A nanobody against a CdiI immunity protein

How does a small binder grip a surface that is both aromatic and acidic? Rings offer something to lie against, but carboxylates are costly to pull out of water unless they are given a partner. That was the problem posed by this site on a CdiI immunity protein domain-containing protein from Paracoccus onubensis. All the structures and outcomes here came from a structural model, so they are plausible predictions that nobody has verified.

The target sequence: MEGVLILSTDTKTVLSFWDANAYYPEDAFDYVRCLRESEVIILQKEIQALMQADDMTRIISRLTGFQFKSAENTRSFLKALKGHLFSAQPVPEIAEYL

The starting nanobody: EVQLQASGGGLVQAGGSLRLSCAASGSIDKILSMAWYRQSPGKERELVAKSSSSGNTYADSVKGRFTISNDAAKNTVDLQMNSLKPEDTAVYYCNAVFVRWDSSGLIPERVWGQGTQVTVSS

Here is the predicted structure of the unmutated complex.
């Protein structure tokens, strides 16, 4: 199954902070700071791989419960998420990217 | 099982002060944040103040009057409420987001305390 991205539990958990049914994205950074360095490296690699995945929109829509209209919108959200977690950028509000 | 115990509510005259306290107990590896929310009849529950390693945040309606503080050693968060107004009347709820290790990794969880009534008379 080429193009099937298998995500670690940590990556799924990070995305769950933007879950439509339990939305608390402002705590995601503090969660990431509790991870071991090796887990953070994997998280960074997997977010980058998601941004390049053919089925990224389906994966992120399923994991968050929000419906993204396009791959461009989904990639913009993931870029903002990466910036928040690793580059001190503001927490992304998922509604601005749907 | 993690539990939150809130205390310090009551009846106070407008212009007065109250201090709410919330203590977390149970099997907690680390607290990510603790917060106070409030709910008036017919309204949705709203964030009042939140304390985390990223700092403290406040609702606009309480800035300058309320101060949140935490004691990580005791797993407690307090809300000092000064210059109280009748519109601050509500049930106040403590909330915690914490992590727990299990076999699948570090799991975040949320827990709510029982509400405590704050009534501000004019």
């Amino acid at each position: 199954m080429e193009g099937v991205l298998i995500l670690s539990t940590d990556t799924k958990t990070v995305l769950s902070f933007w879950d439509a049914n339990a939305y608390y994205p402002e705590d995601a950074f503090d969660y990431v700071r509790c991870l071991r360095e090796s887990e953070v490296i994997i998280l960074q690699k997997e977010i980058q791989a998601l941004m390049q995945a053919d089925d990224m929109t389906r994966i992120i829509s399923r994991l968050t419960g929000f419906q993204f209209k396009s791959a461009e919108n989904t990639r913009s959200f993931l870029k903002a998420l990466k910036g928040h977690l690793f580059s001190a950028q503001p927490v992304p509000e998922i509604a601005e990217y749907l | 099982e993690v539990q939150l115990q809130a205390s310090g509510g009551g009846l106070v005259q407008a212009g007065g002060s109250l201090r709410l306290s919330c203590a977390a107990s149970g099997s907690i590896d680390k607290i990510l944040s603790m917060a106070w929310y409030r709910q008036s009849p017919g309204k949705e529950r709203e964030l009042v103040a939140k304390s985390s390693s990223s700092g403290n945040t406040y609702a606009d309606s309480v800035k300058g009057r309320f101060t949140i503080s935490n004691d990580a050693a005791k797993n407690t968060v307090d809300l000092q409420m000064n210059s109280l107004k009748p519109e601050d009347t509500a049930v106040y709820y403590c909330n915690a987001v914490f992590v727990r290790w299990d076999s699948s990794g570090l799991i975040p969880e949320r827990v709510w305390g029982q509400g405590t009534q704050v009534t501000v008379s004019s």

Numbering runs sequentially along each chain, without an antibody scheme. At the outset, the binder's CDR1 lay against the target's D27, D30, Y31 and C34, its CDR2 met E26, D27 and D30, and its CDR3 stretched across F17, Y24 and Y31. Each design was made from the best so far, the incumbent, and compared with it.

The first design swapped K to T at position 50, S to R at position 54 and L to P at position 106. The predicted verdict was severe impairment. In CDR2, K50 had formed salt bridges with the target's E26 and D27, while S54 only grazed the surface. In CDR3, L106 had rested on the target's Y31 and C34 and hydrogen-bonded to Y31 through its backbone. Proline lacks an amide hydrogen and restricts the backbone, but no reliable pose emerged to show which swap mattered.

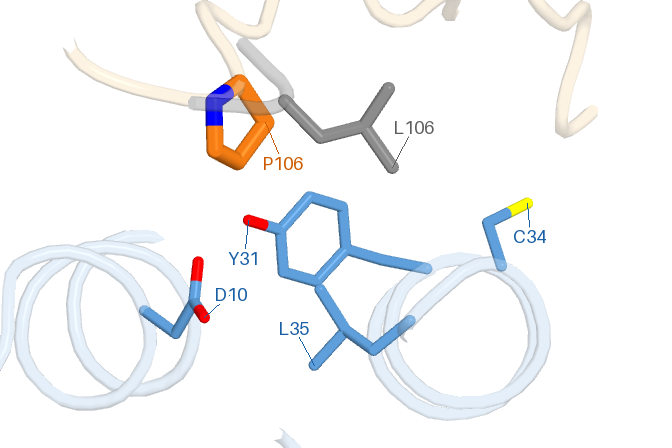
L to P at position 106, overlaid on the earlier pose, with the old side chain gray, the new one orange and the target's D10, Y31, C34 and L35 blue. These views use one predicted model apiece and draw its polar contacts as dashes; the discussion ignores those that don't recur across predictions.

Next came L to K at position 32 and V to I at position 97. This variant was a much weaker predicted binder. L32 in CDR1 had leaned on the target's D30 and Y31, and V97 in CDR3 on D27. The model could not place the variant with confidence; added charge or added bulk might have disturbed those close fits.

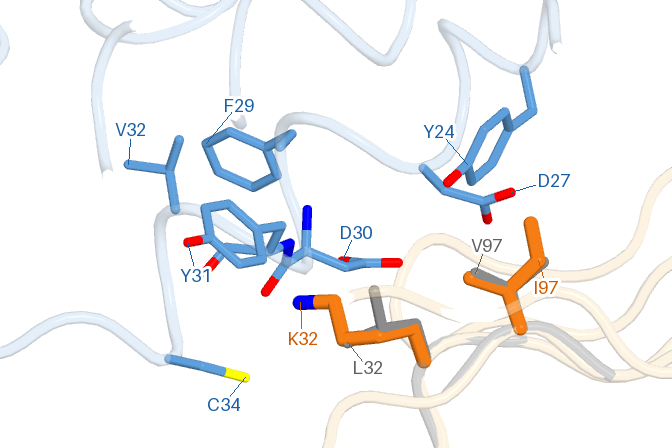
L to K at position 32 and V to I at position 97, overlaid on the earlier pose near the target's D27, D30 and Y31.

Three CDR3 swaps followed: S to G at position 104, P to G at position 108 and R to E at position 110. Set against the incumbent, the variant was predicted to bind far less well. S104 had skimmed the target's T9, P108 had nestled against T13, F17 and Y31, and R110 had lain along Y24. The new pose was uncertain. Glycines may have loosened the loop, and glutamate brought negative charge toward an acidic target.

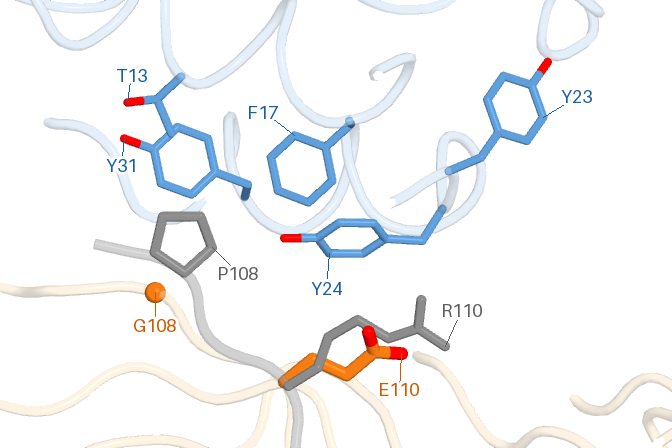
P to G at position 108 and R to E at position 110, overlaid on the earlier pose by the target's F17, Y24 and Y31.

Swapping R to Y at position 110, alone, made predicted binding stronger. Tyrosine lay against the target's Y24 as arginine had, while the binder's P108 lost touch with Y31. Two rings may have fitted together better, though the contacts did not explain the gain. This design became the incumbent.

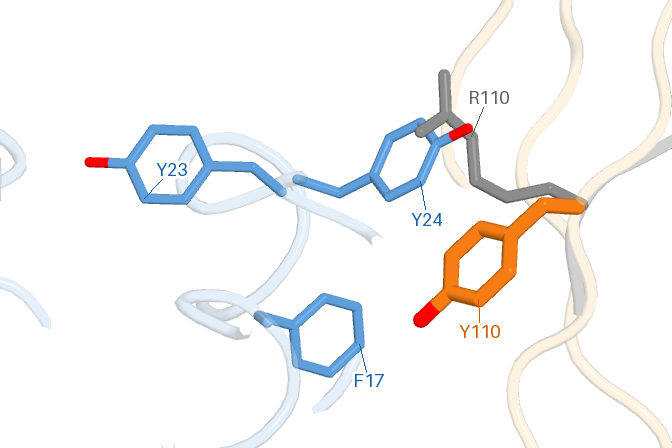
R to Y at position 110, beside the target's F17, Y23 and Y24.

Then came W to R at position 101 and Y to K at position 110, a design that outperformed the incumbent in the model. In CDR3, W101 had only brushed the target's C34. R101 formed a salt bridge with E39 and lay against R36, despite their like charges. K110 kept the contact with Y24, so a ring was not required there. The binder's P108 regained Y31, and its S54 lost a hydrogen bond to D30. The new salt bridge was a plausible cause, though not isolated, and both swaps were carried forward.

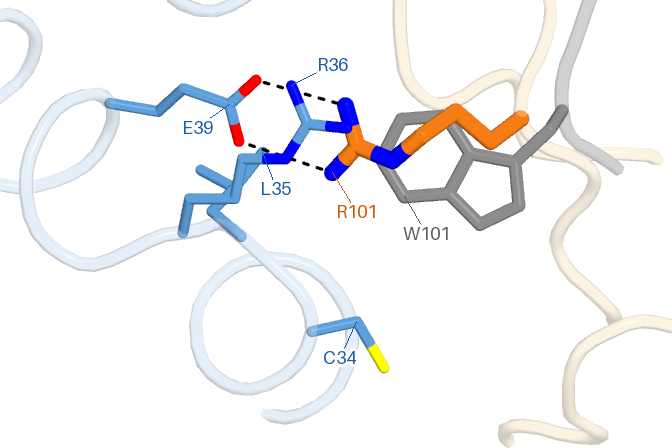
W to R at position 101, with the target's C34, R36 and E39.

With S to R at position 33, S to D at position 54 and P to Y at position 108, the computed verdict was impairment. In CDR1, R33 turned a hydrogen bond with the target's D27 into a salt bridge, while D54 made no lasting contact. Y108 kept F17 and Y31 and hydrogen-bonded to D27, but lost T13. The binder's K30 and L32 slipped off C34 and Y31, respectively. Perhaps the large ring shifted the fit, or the aspartate was unwelcome near the target's D30.

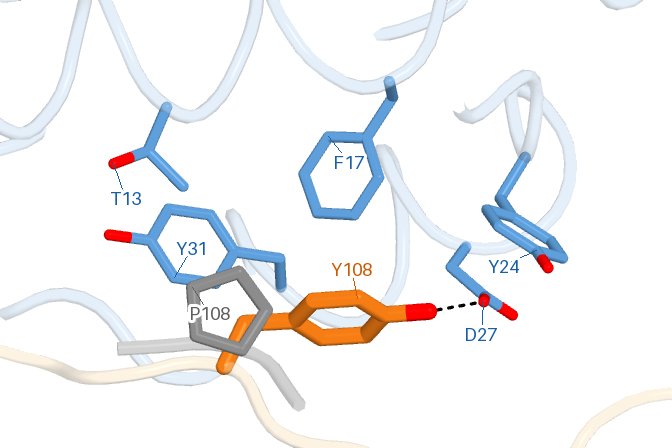
P to Y at position 108, among the target's T13, F17, D27 and Y31.

The design with I to V at position 107 and P to A at position 108 was predicted to bind about as well as the incumbent. Neither residue at 107 held the target. A108 gave up T13 but kept F17 and Y31, and new hydrogen bonds joined the binder's N95 to Y24 and its L106 backbone to D10. A small side chain apparently sufficed at 108, but neither swap was kept.

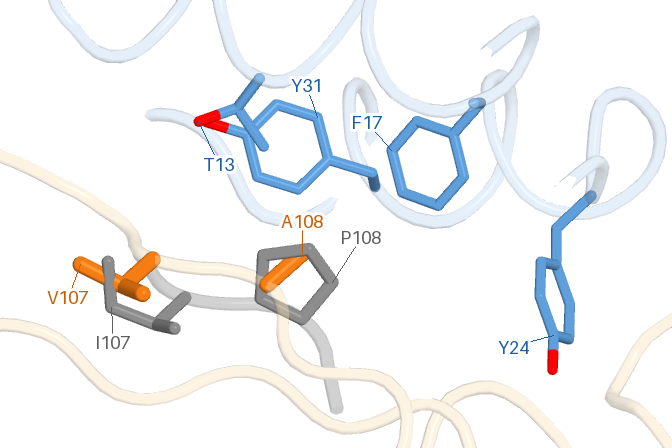
I to V at position 107 and P to A at position 108, near the target's F17 and Y31.

The variant with L to N at position 106 was a far weaker binder in the prediction. Leucine had been touching the target's Y31, C34 and L35. Asparagine kept the backbone bond to Y31 and added a hydrogen bond to D10, but lost C34, and the binder's R101 came away from R36. This single swap suggested that a hydrogen bond could not repay the loss of a hydrophobic side chain on this patch.

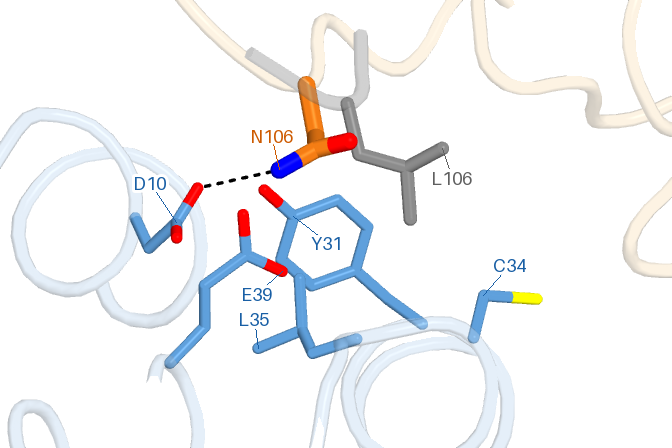
L to N at position 106, with the target's D10, Y31, C34 and L35.

Swapping S to R at position 33 and S to D at position 104 left predicted binding essentially unchanged. R33 formed salt bridges with the target's E26 and D27, but the binder's K50 lost its own to the same residues. One cation seemed simply to have replaced another. D104, like the serine, hardly reached T9. The incumbent stayed.

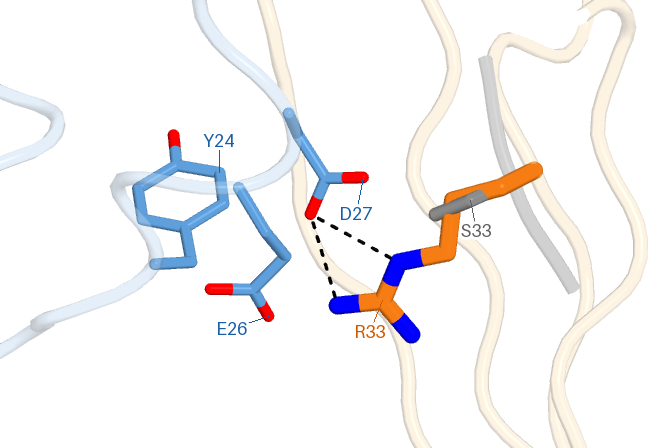
S to R at position 33, facing the target's E26 and D27.

A design with S to K at position 33, R to K at position 101 and L to G at position 106 fell far below the incumbent in computed binding. No dependable pose was found. Lysines could in principle still have served the target's D27 and E39, but glycine left nothing to cover Y31, C34 and L35, making it my main suspect.

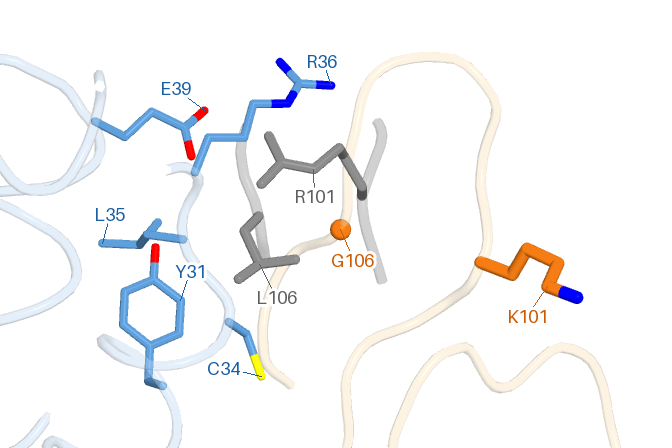
R to K at position 101 and L to G at position 106, overlaid on the earlier pose by the target's Y31, L35 and E39.

For K to S at position 50, the predicted verdict was no real change. The salt bridges to the target's E26 and D27 vanished, and serine made no steady contact in their place. Exposed ion pairs often barely repay the cost of shedding water, which may have been the case here. The incumbent kept its lysine.

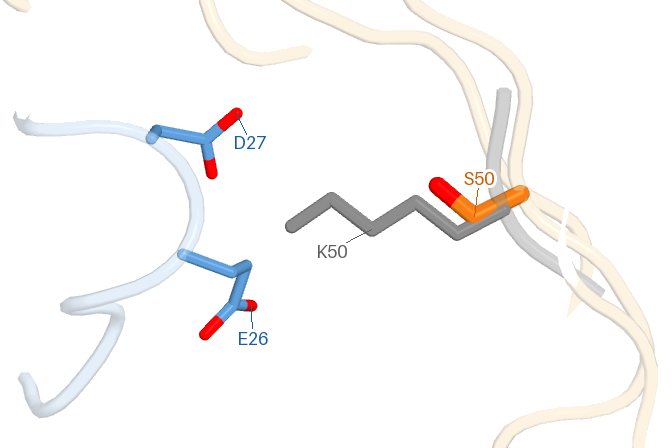
K to S at position 50, opposite the target's E26 and D27.

Swapping S to G at position 54 and L to F at position 106 gave a much poorer predicted binder, with no trustworthy pose. S54 had been marginal, just reaching the target's D30. Phenylalanine was hydrophobic, but its rigid ring may not have fitted where leucine met Y31, C34 and L35.

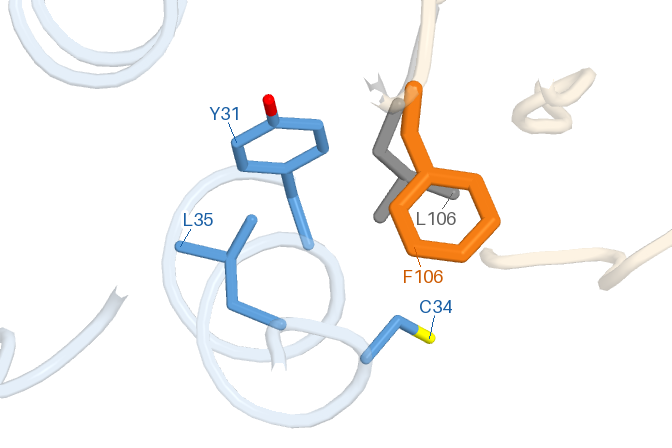
L to F at position 106, overlaid on the earlier pose against the target's Y31, C34 and L35.

The next design combined S to G at position 54, V to T at position 97 and S to K at position 104. Beside the incumbent, it was modelled as a far weaker binder. G54 had no steady contact, and K104 still only skimmed the target's T9. V97 had rested on Y24 and D27, whereas T97 only hydrogen-bonded to D27. Trading a methyl for a hydroxyl may have spoiled a nonpolar fit, though glycine at 54 had now appeared in two large losses.

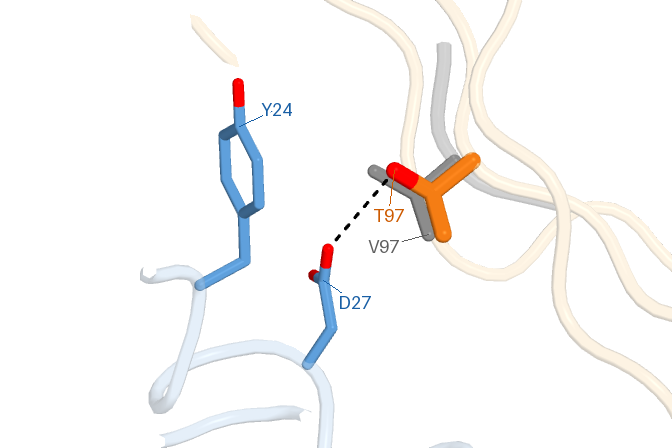
V to T at position 97, with the target's Y24 and D27.

Swapping K to V at position 30, V to E at position 97 and K to V at position 110 made predicted binding much weaker. The pose was unresolved. The lysines had lain against the target's C34 and Y24, respectively, and glutamate at 97 would have faced D27. Removing positive charges while adding a negative one probably suited this acidic surface poorly.

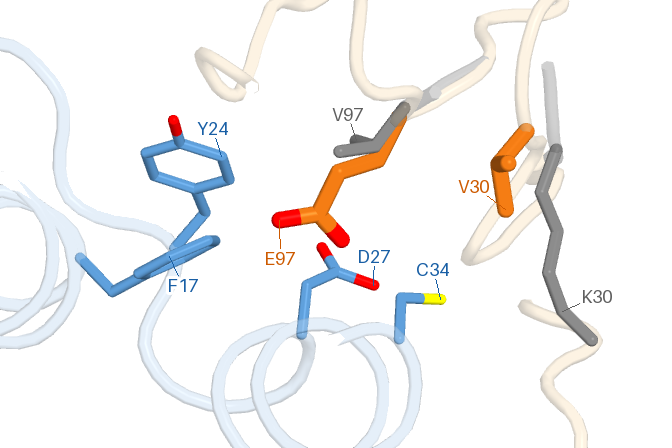
K to V at position 30 and V to E at position 97, overlaid on the earlier pose near the target's Y24, D27 and C34.

With R to A at position 101 and P to W at position 108, modelled binding greatly underperformed the incumbent's. The variant could not be placed reliably. Alanine could not have bridged to the target's E39, and tryptophan may have crowded the space beside F17 and Y31.

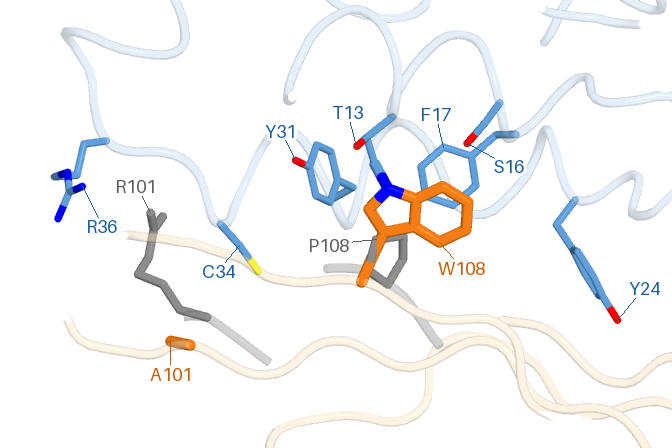
R to A at position 101 and P to W at position 108, with the target's F17, Y31 and R36.

For S to R at position 33, S to R at position 52 and P to A at position 108, the predicted verdict was improvement. In CDR2, S52 had scarcely reached the target's D30; R52 formed salt bridges with D27 and D30 and hydrogen-bonded to the backbone of E26. R33 also paired with D27, as the binder's K50 withdrew. A108 kept F17 and Y31, and the backbones of S104 and L106 gained hydrogen bonds to the target's T9 and D10. Since R33 and A108 had each appeared in neutral designs, R52 was the likeliest contributor, though it was never tested alone. All three swaps entered the incumbent.

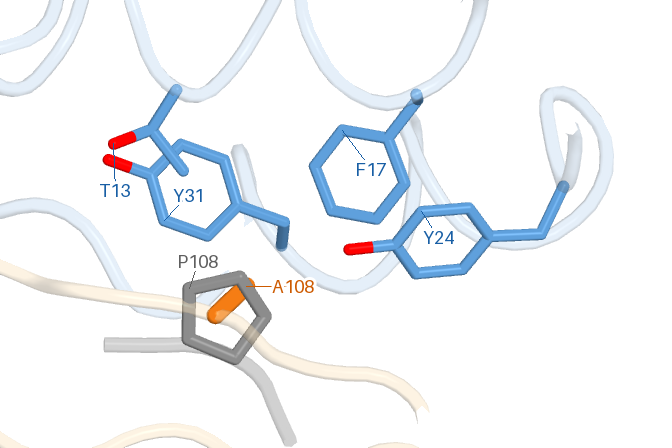
P to A at position 108, beside the target's T13, F17 and Y31.

The variant with K to R at position 50 and L to A at position 106 was expected to bind far more weakly. Position 50 only grazed the target's E26, before and after. A106 kept the backbone bonds to D10 and Y31 and still touched Y31, but no longer reached C34 or L35. Although the binder's K30 and R101 picked up C34, the missing hydrophobic bulk probably outweighed that.

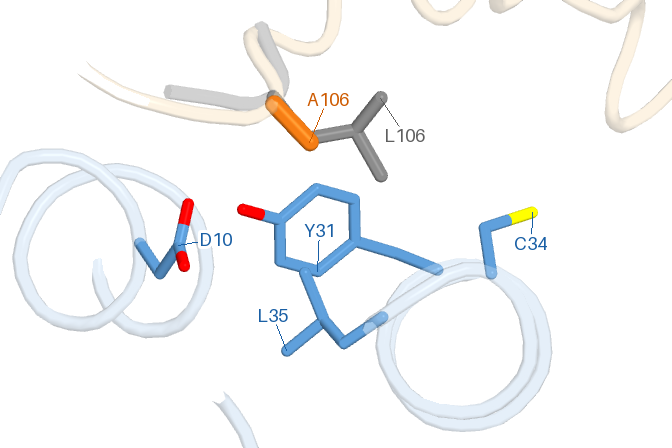
L to A at position 106, with the target's D10, Y31, C34 and L35.

Swapping K to E at position 50 and L to I at position 106 also gave a far weaker predicted binder than the incumbent. I106 retained leucine's contacts and added a backbone bond to the target's T13. E50 made no lasting contact, while the binder's R33 lost D27 and its R52 lost the backbone of E26. The new acid may have disrupted that charge network, though isoleucine's different branching could not be excluded.

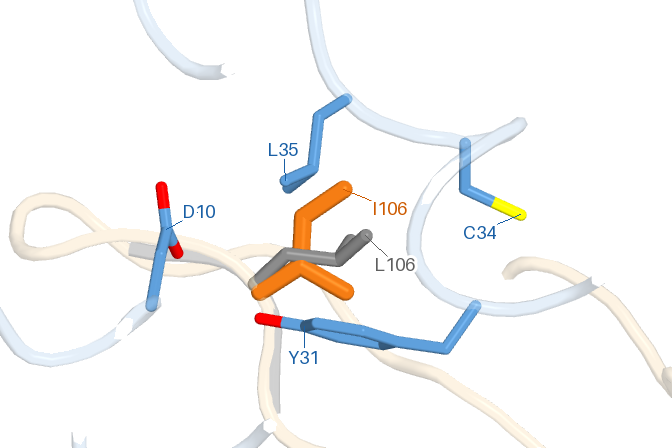
L to I at position 106, with the target's D10, Y31, C34 and L35.

The best design overall was therefore the one carrying R33, R52, R101, A108 and K110. It had a confidently modelled interface and was predicted to bind far better than the start.

Its sequence: EVQLQASGGGLVQAGGSLRLSCAASGSIDKILRMAWYRQSPGKERELVAKSRSSGNTYADSVKGRFTISNDAAKNTVDLQMNSLKPEDTAVYYCNAVFVRRDSSGLIAEKVWGQGTQVTVSS

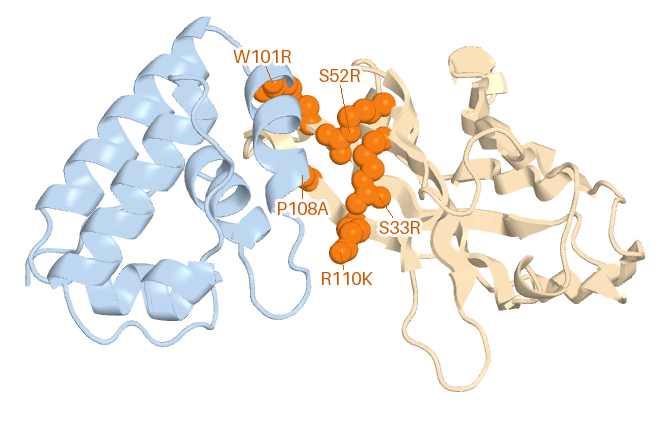
The final complex, with the target pale blue, the binder pale orange and the side chains changed from the start as orange spheres.

So what did this target want? The predictions favored a hydrophobic center with positive charges around it. The binder's L106 covered the target's Y31, C34 and L35, and every design that replaced it fared far worse, although only asparagine was tested alone. L32, V97 and V99 completed the nonpolar contacts around the target's Y24, D27, D30 and Y31. Position 108 did best with a compact residue, alanine or proline, against F17 and Y31, while 110 accepted lysine or tyrosine along Y24.

For the acids, the predictions favored arginines at binder positions 33 and 52, facing the target's D27 and D30, and at 101, facing E39, whereas the lysine at 50 was dispensable. They argued against polar or shortened side chains at 106 and, less certainly because the swaps came in groups, against large rings at 108, glycines in these loops, polar residues at 97 and new negative charges near the target's E26, D27 and D30.